# Side-chain replacements in a minibinder for a DRTGG domain-containing protein

The target is a DRTGG domain-containing protein from Paracholeplasma.

Target sequence: MAYLSTLLHNEQYQRLTGTEDSSFKGVFATDLLSTAIKHMRPDHILITLICSQSTLNVMSMLDLQIVILTQDALLTDAFIEKAKEAQITVIKTTYLTHEVIQDLVLRGLL

Starting binder sequence: NKYKKELKKKYNIILSKFVKIIKKIDPDAVEDVTEIAKDFLRIVFEEEDSDISEEELLKHLVRFLKRQLKKAKKKKQ

A model of the two together, with the target as the first chain:
């Protein structure tokens, strides 16, 4: 079990919504939302490049609370407001998916 | 094909029943709740390789709708 505050010590991650120091038990990376529906577990972070309303909708349906958006996602104010309304923590990074995984493994967060 | 059609029907019946209740308590939530549930169904059935069971699909829907109903009741207070 790891905490967002530890993850966020690396400045390549930027927290855009939420203020709580939530914990997580793992991550799951996919750019197909149907794969997330099939495999996501509670208390896991979703890692994806898909920064659409559908990402938030799937997360709301599955009661998922944390997403890392890769590749310096361009986010609208509308997306951010919807994430806040859904109580979803959005974290943005310049990293590619495999770079997020590598970073978390090297820091002992996985 | 016939199985998917019946499952979509069950899904939409459950959604409709909860939306009627939510509409009475917090009508402003209806559009978002409906959009989320319909988008989820679309992703499950229109994207390739969906093998979600009926039990799992309807369980996600009911849990979500119960959370939305609780949220609507709390906002009303």
């Amino acid at each position: 079990m790891a905490y967002l505050s530890t993850l966020l010590h690396n400045e390549q991650y930027q927290r855009l919504t939420g203020t709580e120091d939530s914990s997580f038990k793992g991550v799951f990376a996919t750019d197909l939302l149907s794969t997330a529906i099939k495999h996501m577990r509670p208390d896991h972070i979703l890692i994806t490049l898909i920064c659409s309303q559908s990402t938030l909708n799937v997360m709301s349906m599955l009661d998922l609370q944390i997403v890392i958006l890769t590749q310096d996602a361009l986010l609208t104010d509308a997306f951010i407001e919807k994430a806040k309304e859904a109580q979803i923590t959005v974290i943005k990074t310049t990293y590619l998916t495999h770079e997020v995984i590598q970073d978390l493994v090297l820091r002992g967060l996985l | 094909n016939k199985y998917k059609k019946e499952l979509k029907k069950k899904y939409n019946i459950i959604l409709s029943k909860f939306v009627k209740i939510i509409k009475k308590i917090d009508p402003d939530a209806v559009e978002d709740v409906t959009e989320i549930a319909k988008d989820f169904l679309r992703i499950v059935f229109e994207e390739e390789d969906s093998d979600i069971s009926e039990e799992e699909l309807l369980k996600h829907l009911v849990r979500f709708l119960k959370r939305q109903l609780k949220k609507a009741k709390k906002k009303k207070q």

All structures, and all gains, losses and neutral effects described here, are computed rather than measured.

## Helix 2 and the adjoining loop

The first candidate makes three replacements in the binder, F40V, E47N and E48P, and predicted binding goes up. In helix 2, F40 lies against target I37, V58, M61 and L62, whereas the smaller valine reaches only V58 and M61. Binder H60 gains contact with target M61. In the loop, N47 hydrogen-bonds to target S34 but lacks the glutamate's bond to its backbone, and position 48 has no lasting contact in either form. Removing negative charge or stiffening the loop may help, but no single replacement can be credited. This candidate becomes the template, the best design so far, on which further replacements are made.

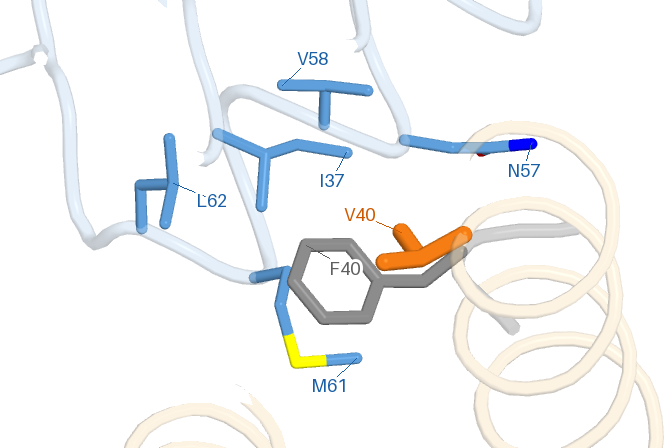
F40V beside target I37, V58, M61 and L62, with the old side chain gray, the new one orange and target residues blue. In every panel, a dashed line is a polar contact in that particular model; the discussion ignores those that don't recur across predictions.

For the D51G variant, predicted affinity rises relative to the template. The loop aspartate's salt bridge to target K38 gives way to a hydrogen bond from the glycine backbone. Binder S50 and I52 also settle against target S34, with S50 forming a hydrogen bond. Glycine allows backbone angles that other residues disfavor, which plausibly lets the loop fit more closely. D51G is carried forward into the template.

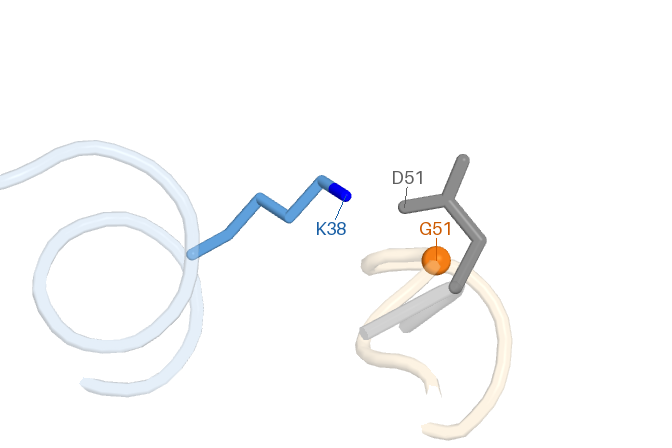
D51G beside target K38.

## Side chains along helices 2 and 3

Here F64Y, in helix 3, is examined, and modelled binding is essentially unaffected. Tyrosine rests on target S60 and M61 as phenylalanine does, although binder I36 loses contact with S60. The shared aromatic ring appears sufficient, with no evident use for the hydroxyl. The template keeps F64.

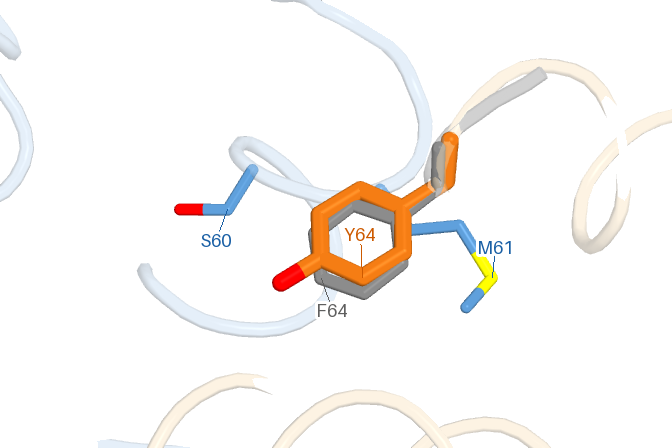
F64Y with target S60 and M61.

Predicted binding after V44S is weaker. This helix 2 valine sits against target I37, which serine only grazes. Binder N47 and E56 also lose packing against target S34 and K38, respectively, and the hydrogen bond from binder S50 to S34 disappears. A small polar group is probably a poor cover for the hydrophobic isoleucine, and V44 stays.

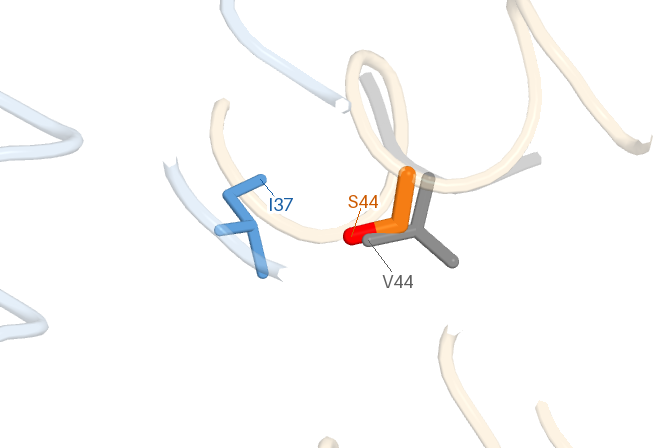
V44S next to target I37.

The D39W variant is expected to bind more weakly than the template. From helix 2, aspartate hydrogen-bonds to target S54 and N57. Tryptophan touches both but bonds only to S54, and binder R42 loses its own bond to that serine. The bulky ring seems to disturb a polar network better served by a compact side chain. D39 is retained.

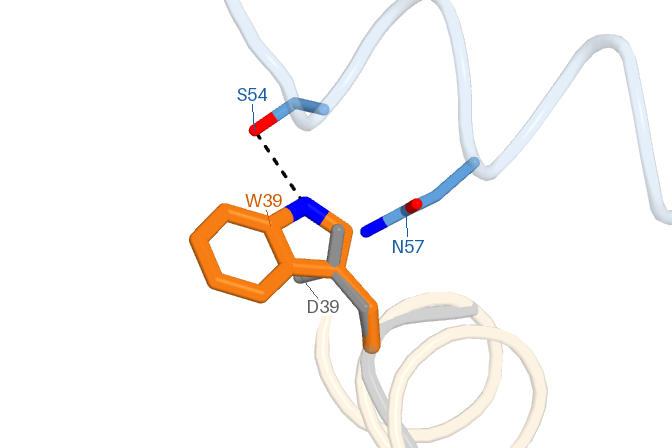
D39W with target S54 and N57.

## The surface around target S34 and I37, and outlying positions

For S50Q, the prediction is little change in binding. The longer loop side chain still touches target S34 but moves its hydrogen bond to target T35, while binder I52 loses contact with S34. This looks like an even exchange between neighboring hydroxyl partners, and the template keeps serine.

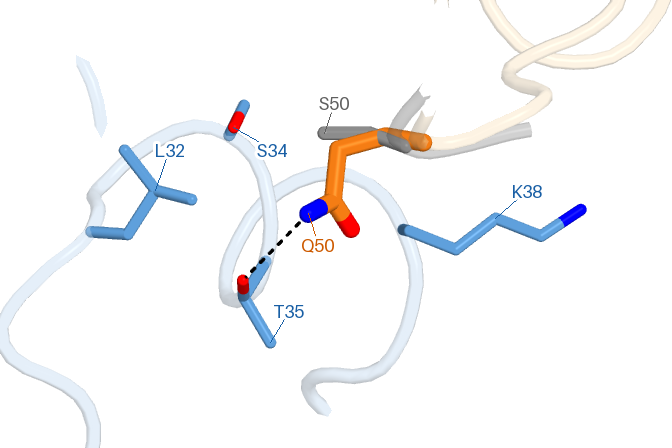
S50Q among target L32, S34, T35 and K38.

With V40I, I43L and E56Y together, predicted binding goes down sharply. I40 adds contact with target I37 and N57, while L43 keeps target L33 and I37 but loses S34. In helix 3, Y56 exchanges a salt bridge to target K38 for hydrogen bonds to the backbone of I37 and K38. Farther away, binder D32 loses its salt bridge to target K82. Lost charge pairing or altered shape at position 43 could outweigh the new contacts, but the effects are not separated. None of the three is kept.

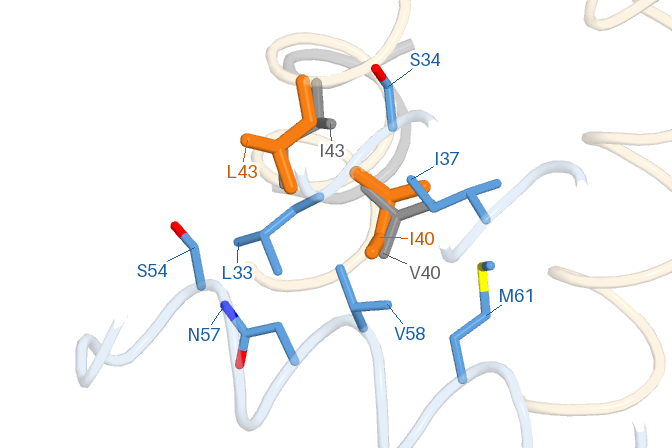
I43L and V40I with target L33, S34, I37, N57, V58 and M61.

For the candidate carrying I14T, F18Y and E35D, computed affinity stays level. Positions 14 and 18, in helix 1, have no persistent contact with the target before or after. In helix 2, E35 only brushes target Q53 and N57, and D35 only N57. These positions appear too peripheral for the replacements to matter much, and the template is unchanged.

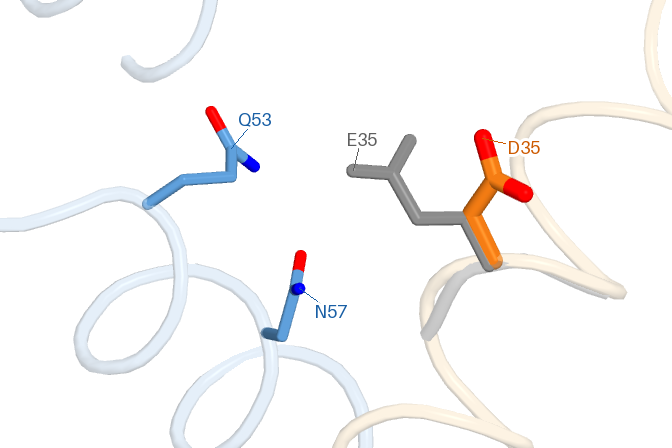
E35D near target Q53 and N57.

When N47D is examined, predicted binding is largely unaffected. In the current template, N47 touches target S34 without a hydrogen bond. Aspartate forms one, but binder S50 loses both its bond and its packing there. One loop residue seems simply to take over from another, and N47 stays.

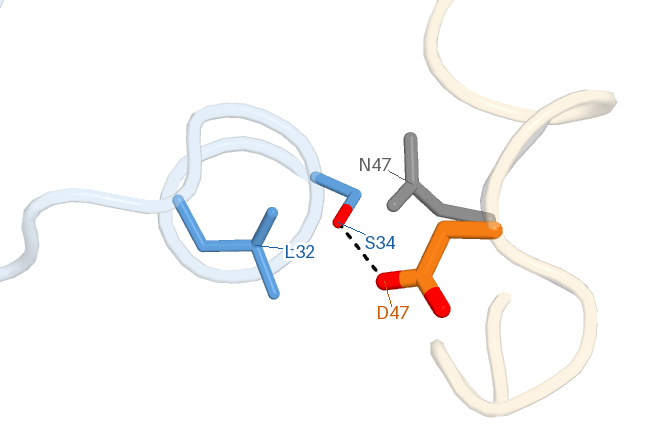
N47D near target L32 and S34.

## The helical face over target N57 and M61

Modelled binding after V40F is about the same. Restoring phenylalanine recovers contact with target I37 and L62, and binder L61 now meets target M61. However, binder H60 loses its contact with M61 and its hydrogen bond to the I37 backbone. The neighbors apparently compensate for size at position 40, which suggests that F40V alone does not account for the first candidate's gain. The template keeps V40.

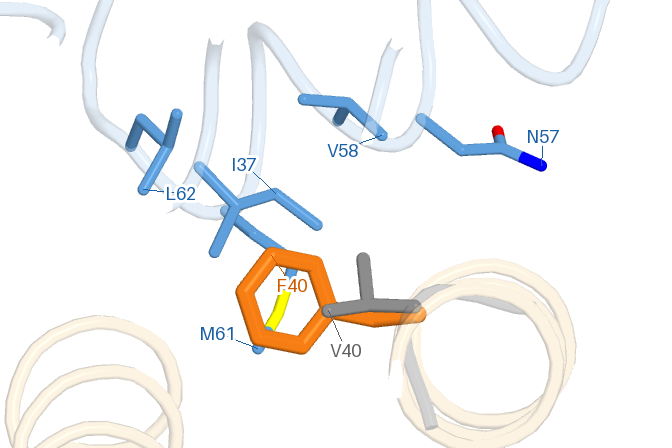
V40F among target I37, V58, M61 and L62.

The I36Y variant is predicted to show weaker binding than the template. This helix 2 isoleucine spans target N57, S60 and M61, whereas tyrosine misses M61. Binder H60 also leaves that methionine, and binder I52 leaves target S34. New contacts from binder E35 to N57 and binder L61 to M61 evidently do not compensate. A branched aliphatic group probably fits here better than a long ring with a polar tip, and I36 is retained.

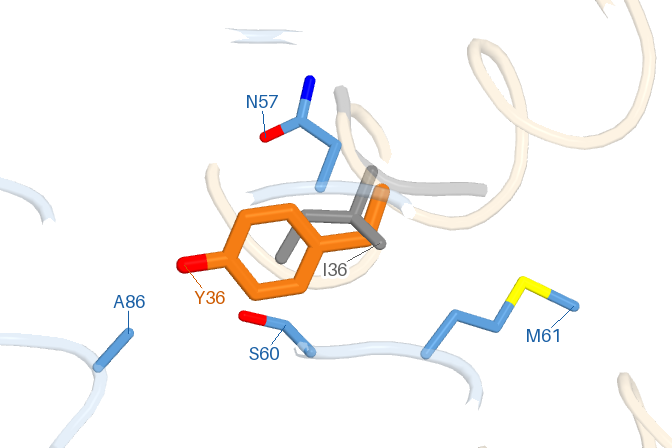
I36Y with target N57, S60, M61 and A86.

For D39I, N47Q and F64D combined, the prediction is greatly reduced binding. The candidate cannot be placed reliably on the target, so its contacts are unknown. Chemically, isoleucine cannot reproduce the side-chain hydrogen bonds of D39 to target S54 and N57, and glutamine lengthens the residue facing target S34. Aspartate at 64 puts a charge where a ring covers target S60 and M61 in the template. Any of these could contribute, and all are discarded.

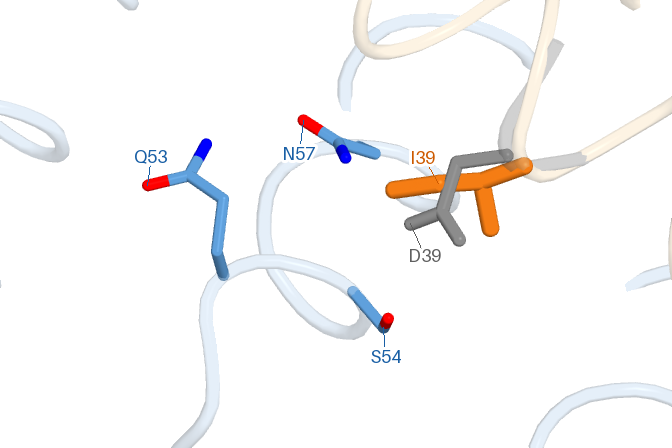
D39I, with the variant laid onto the template's pose, near target Q53, S54 and N57.

## The hydrophobic center and its charged edges

With I43V, S50K and R67E, computed binding goes down steeply. The shorter V43 keeps target L33 but no longer reaches S34 or I37, and K50 makes no stable contact. In helix 3, R67 forms a salt bridge with target D63 and hydrogen-bonds to the backbone of target S60 and M61. Glutamate loses all of this and may be repelled by D63. Binder I36 and V44 also lose target M61 and I37, respectively. Both poorer packing and charge reversal are plausible causes, and the template stands.

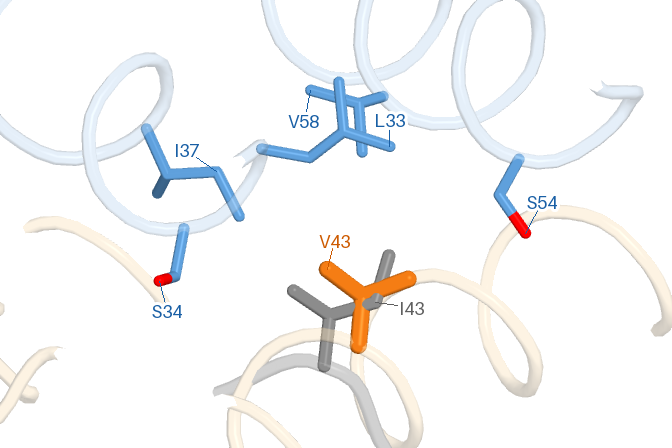
I43V among target L33, S34, I37, S54 and V58.

For the D32N, I52V and K59R candidate, predicted affinity stays level. Neutralizing position 32 removes a salt bridge to target K82 but also a nearby like charge with target E85, so the effects may cancel. In the loop, V52 keeps target I37 and K38 while losing S34. Position 59 has no sustained contact as either lysine or arginine. These replacements are not adopted.

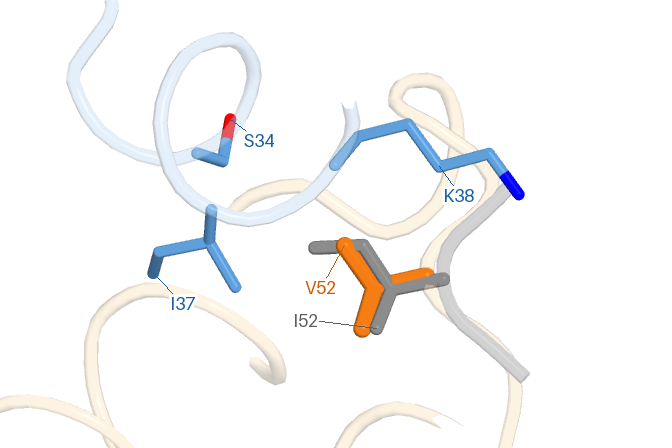
I52V with target S34, I37 and K38.

Here V40I is examined alone, and modelled binding is essentially unaffected. Isoleucine adds target I37 to valine's contacts with V58 and M61, while binder I36 loses target S60. The large drop with V40I, I43L and E56Y therefore probably arises from the other two replacements or from their combination with this one. V40 stays.

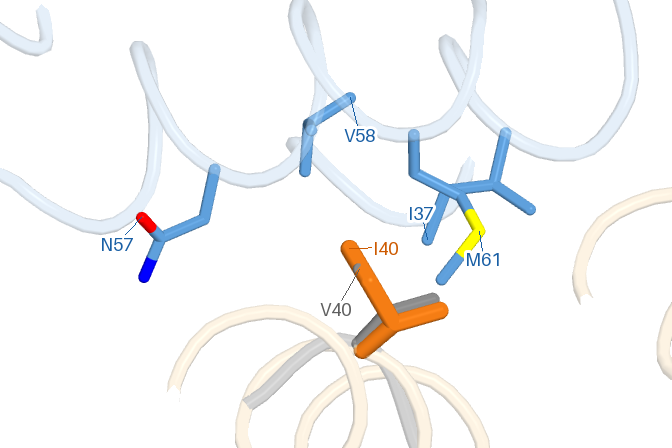
V40I beside target I37, N57, V58 and M61.

## The polar patch at target S54 and N57, and nearby packing

Predicted binding after Y11F, D39N and F64E is much weaker. The direct contacts do not explain this: position 11 still grazes target M61, N39 still bonds to target S54 and N57, and E64 still lies on target S60 and M61. Elsewhere, binder R42 loses its bond to S54 and binder S50 leaves target S34, while binder L61 and R63 gain contacts with M61. One possible cause is the cost of stripping water from a glutamate held against methionine. The candidate is set aside.

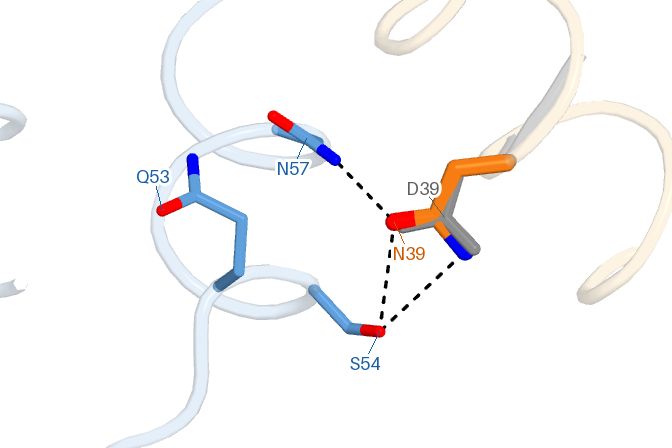
D39N, from the three-replacement candidate, with target Q53, S54 and N57.

The variant with D39N alone is expected to bind on par with the template. Asparagine preserves the hydrogen bonds to target S54 and N57, although binder R42 again loses its bond to S54. Compact shape and hydrogen bonding thus seem to matter more than charge at position 39. Since position 11 hardly meets the target, F64E becomes the likeliest cause of the preceding drop, though it is not tested alone. The template keeps D39.

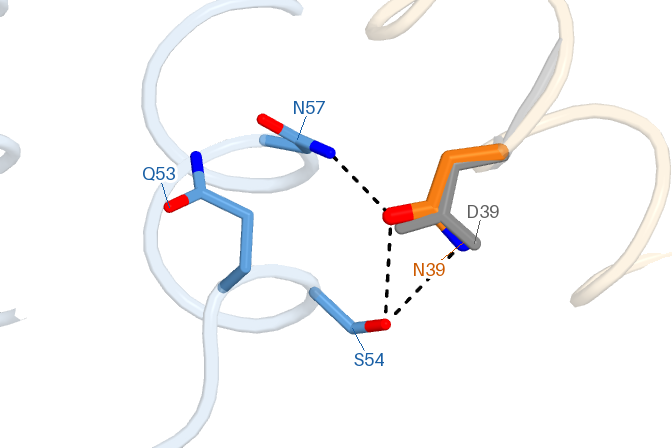
D39N alone, with target Q53, S54 and N57.

## The loop over target S34 and K38

For G51L, the prediction is reduced binding. The backbone hydrogen bond to target K38 survives, but binder S50 and I52 lose the contacts with target S34 that appeared with glycine, while binder N47 gains a bond there. As both aspartate and leucine fare worse than glycine, the loop probably benefits from having no side chain at this position. G51 is retained.

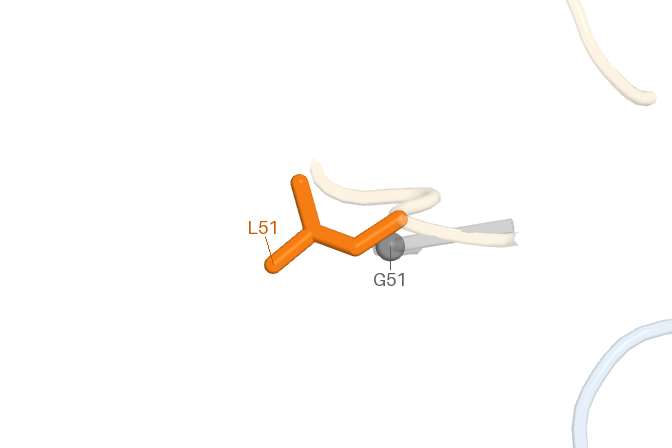
G51L, with no target residue close enough to be drawn.

With S50A, predicted binding stays about where it is. Alanine still touches target S34 but lacks the hydroxyl for a hydrogen bond. That bond therefore appears dispensable, and its loss alone is unlikely to explain the results for V44S or G51L. The template keeps S50.

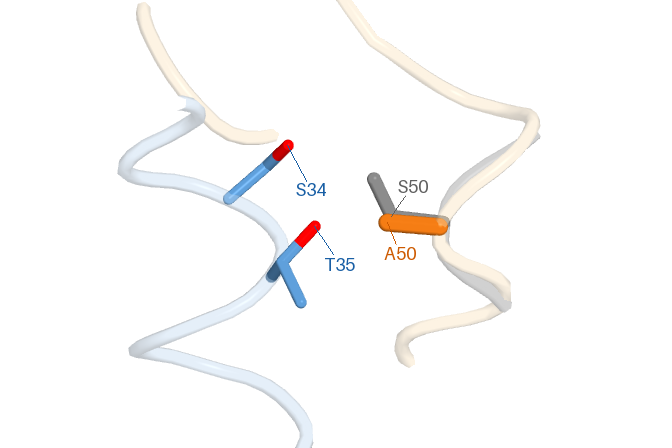
S50A near target S34 and T35.

## The interface as a whole

The best design overall is the second candidate, which carries F40V, E47N, E48P and D51G. It is predicted to bind better than the starting design, and its interface is modelled with confidence.

Final binder sequence: NKYKKELKKKYNIILSKFVKIIKKIDPDAVEDVTEIAKDVLRIVFENPDSGISEEELLKHLVRFLKRQLKKAKKKKQ

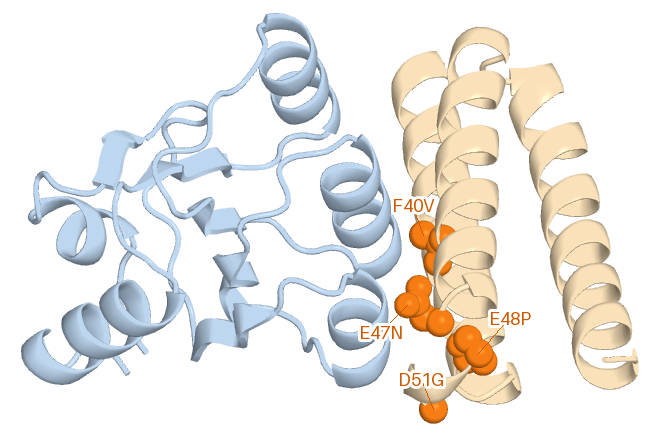
The whole final complex, with the target pale blue, the binder pale orange and side chains that differ from the start as orange spheres.

The predictions favor a hydrophobic binder face over target L33, I37, V58 and M61. Isoleucine is preferred to tyrosine at binder position 36, and valine to serine at 44. Position 40 accepts valine, isoleucine or phenylalanine, and position 64 accepts phenylalanine or tyrosine. I43 is best kept, although the evidence comes only from combined replacements.

Around that face, the predictions favor aspartate or asparagine at binder position 39, bonding to target S54 and N57, and glycine at 51, where the loop meets target S34 and K38. Loop position 47 tolerates asparagine or aspartate, and position 50 serine, alanine or glutamine. The salt bridges from binder E56 to target K38 and from binder R67 to target D63 seem worth preserving, again on combined evidence, whereas that of binder D32 appears optional.

The predictions argue against bulky rings at binder positions 36 and 39, a small polar residue at 44, a side chain at 51 and, less certainly, negative charge at 64 or 67.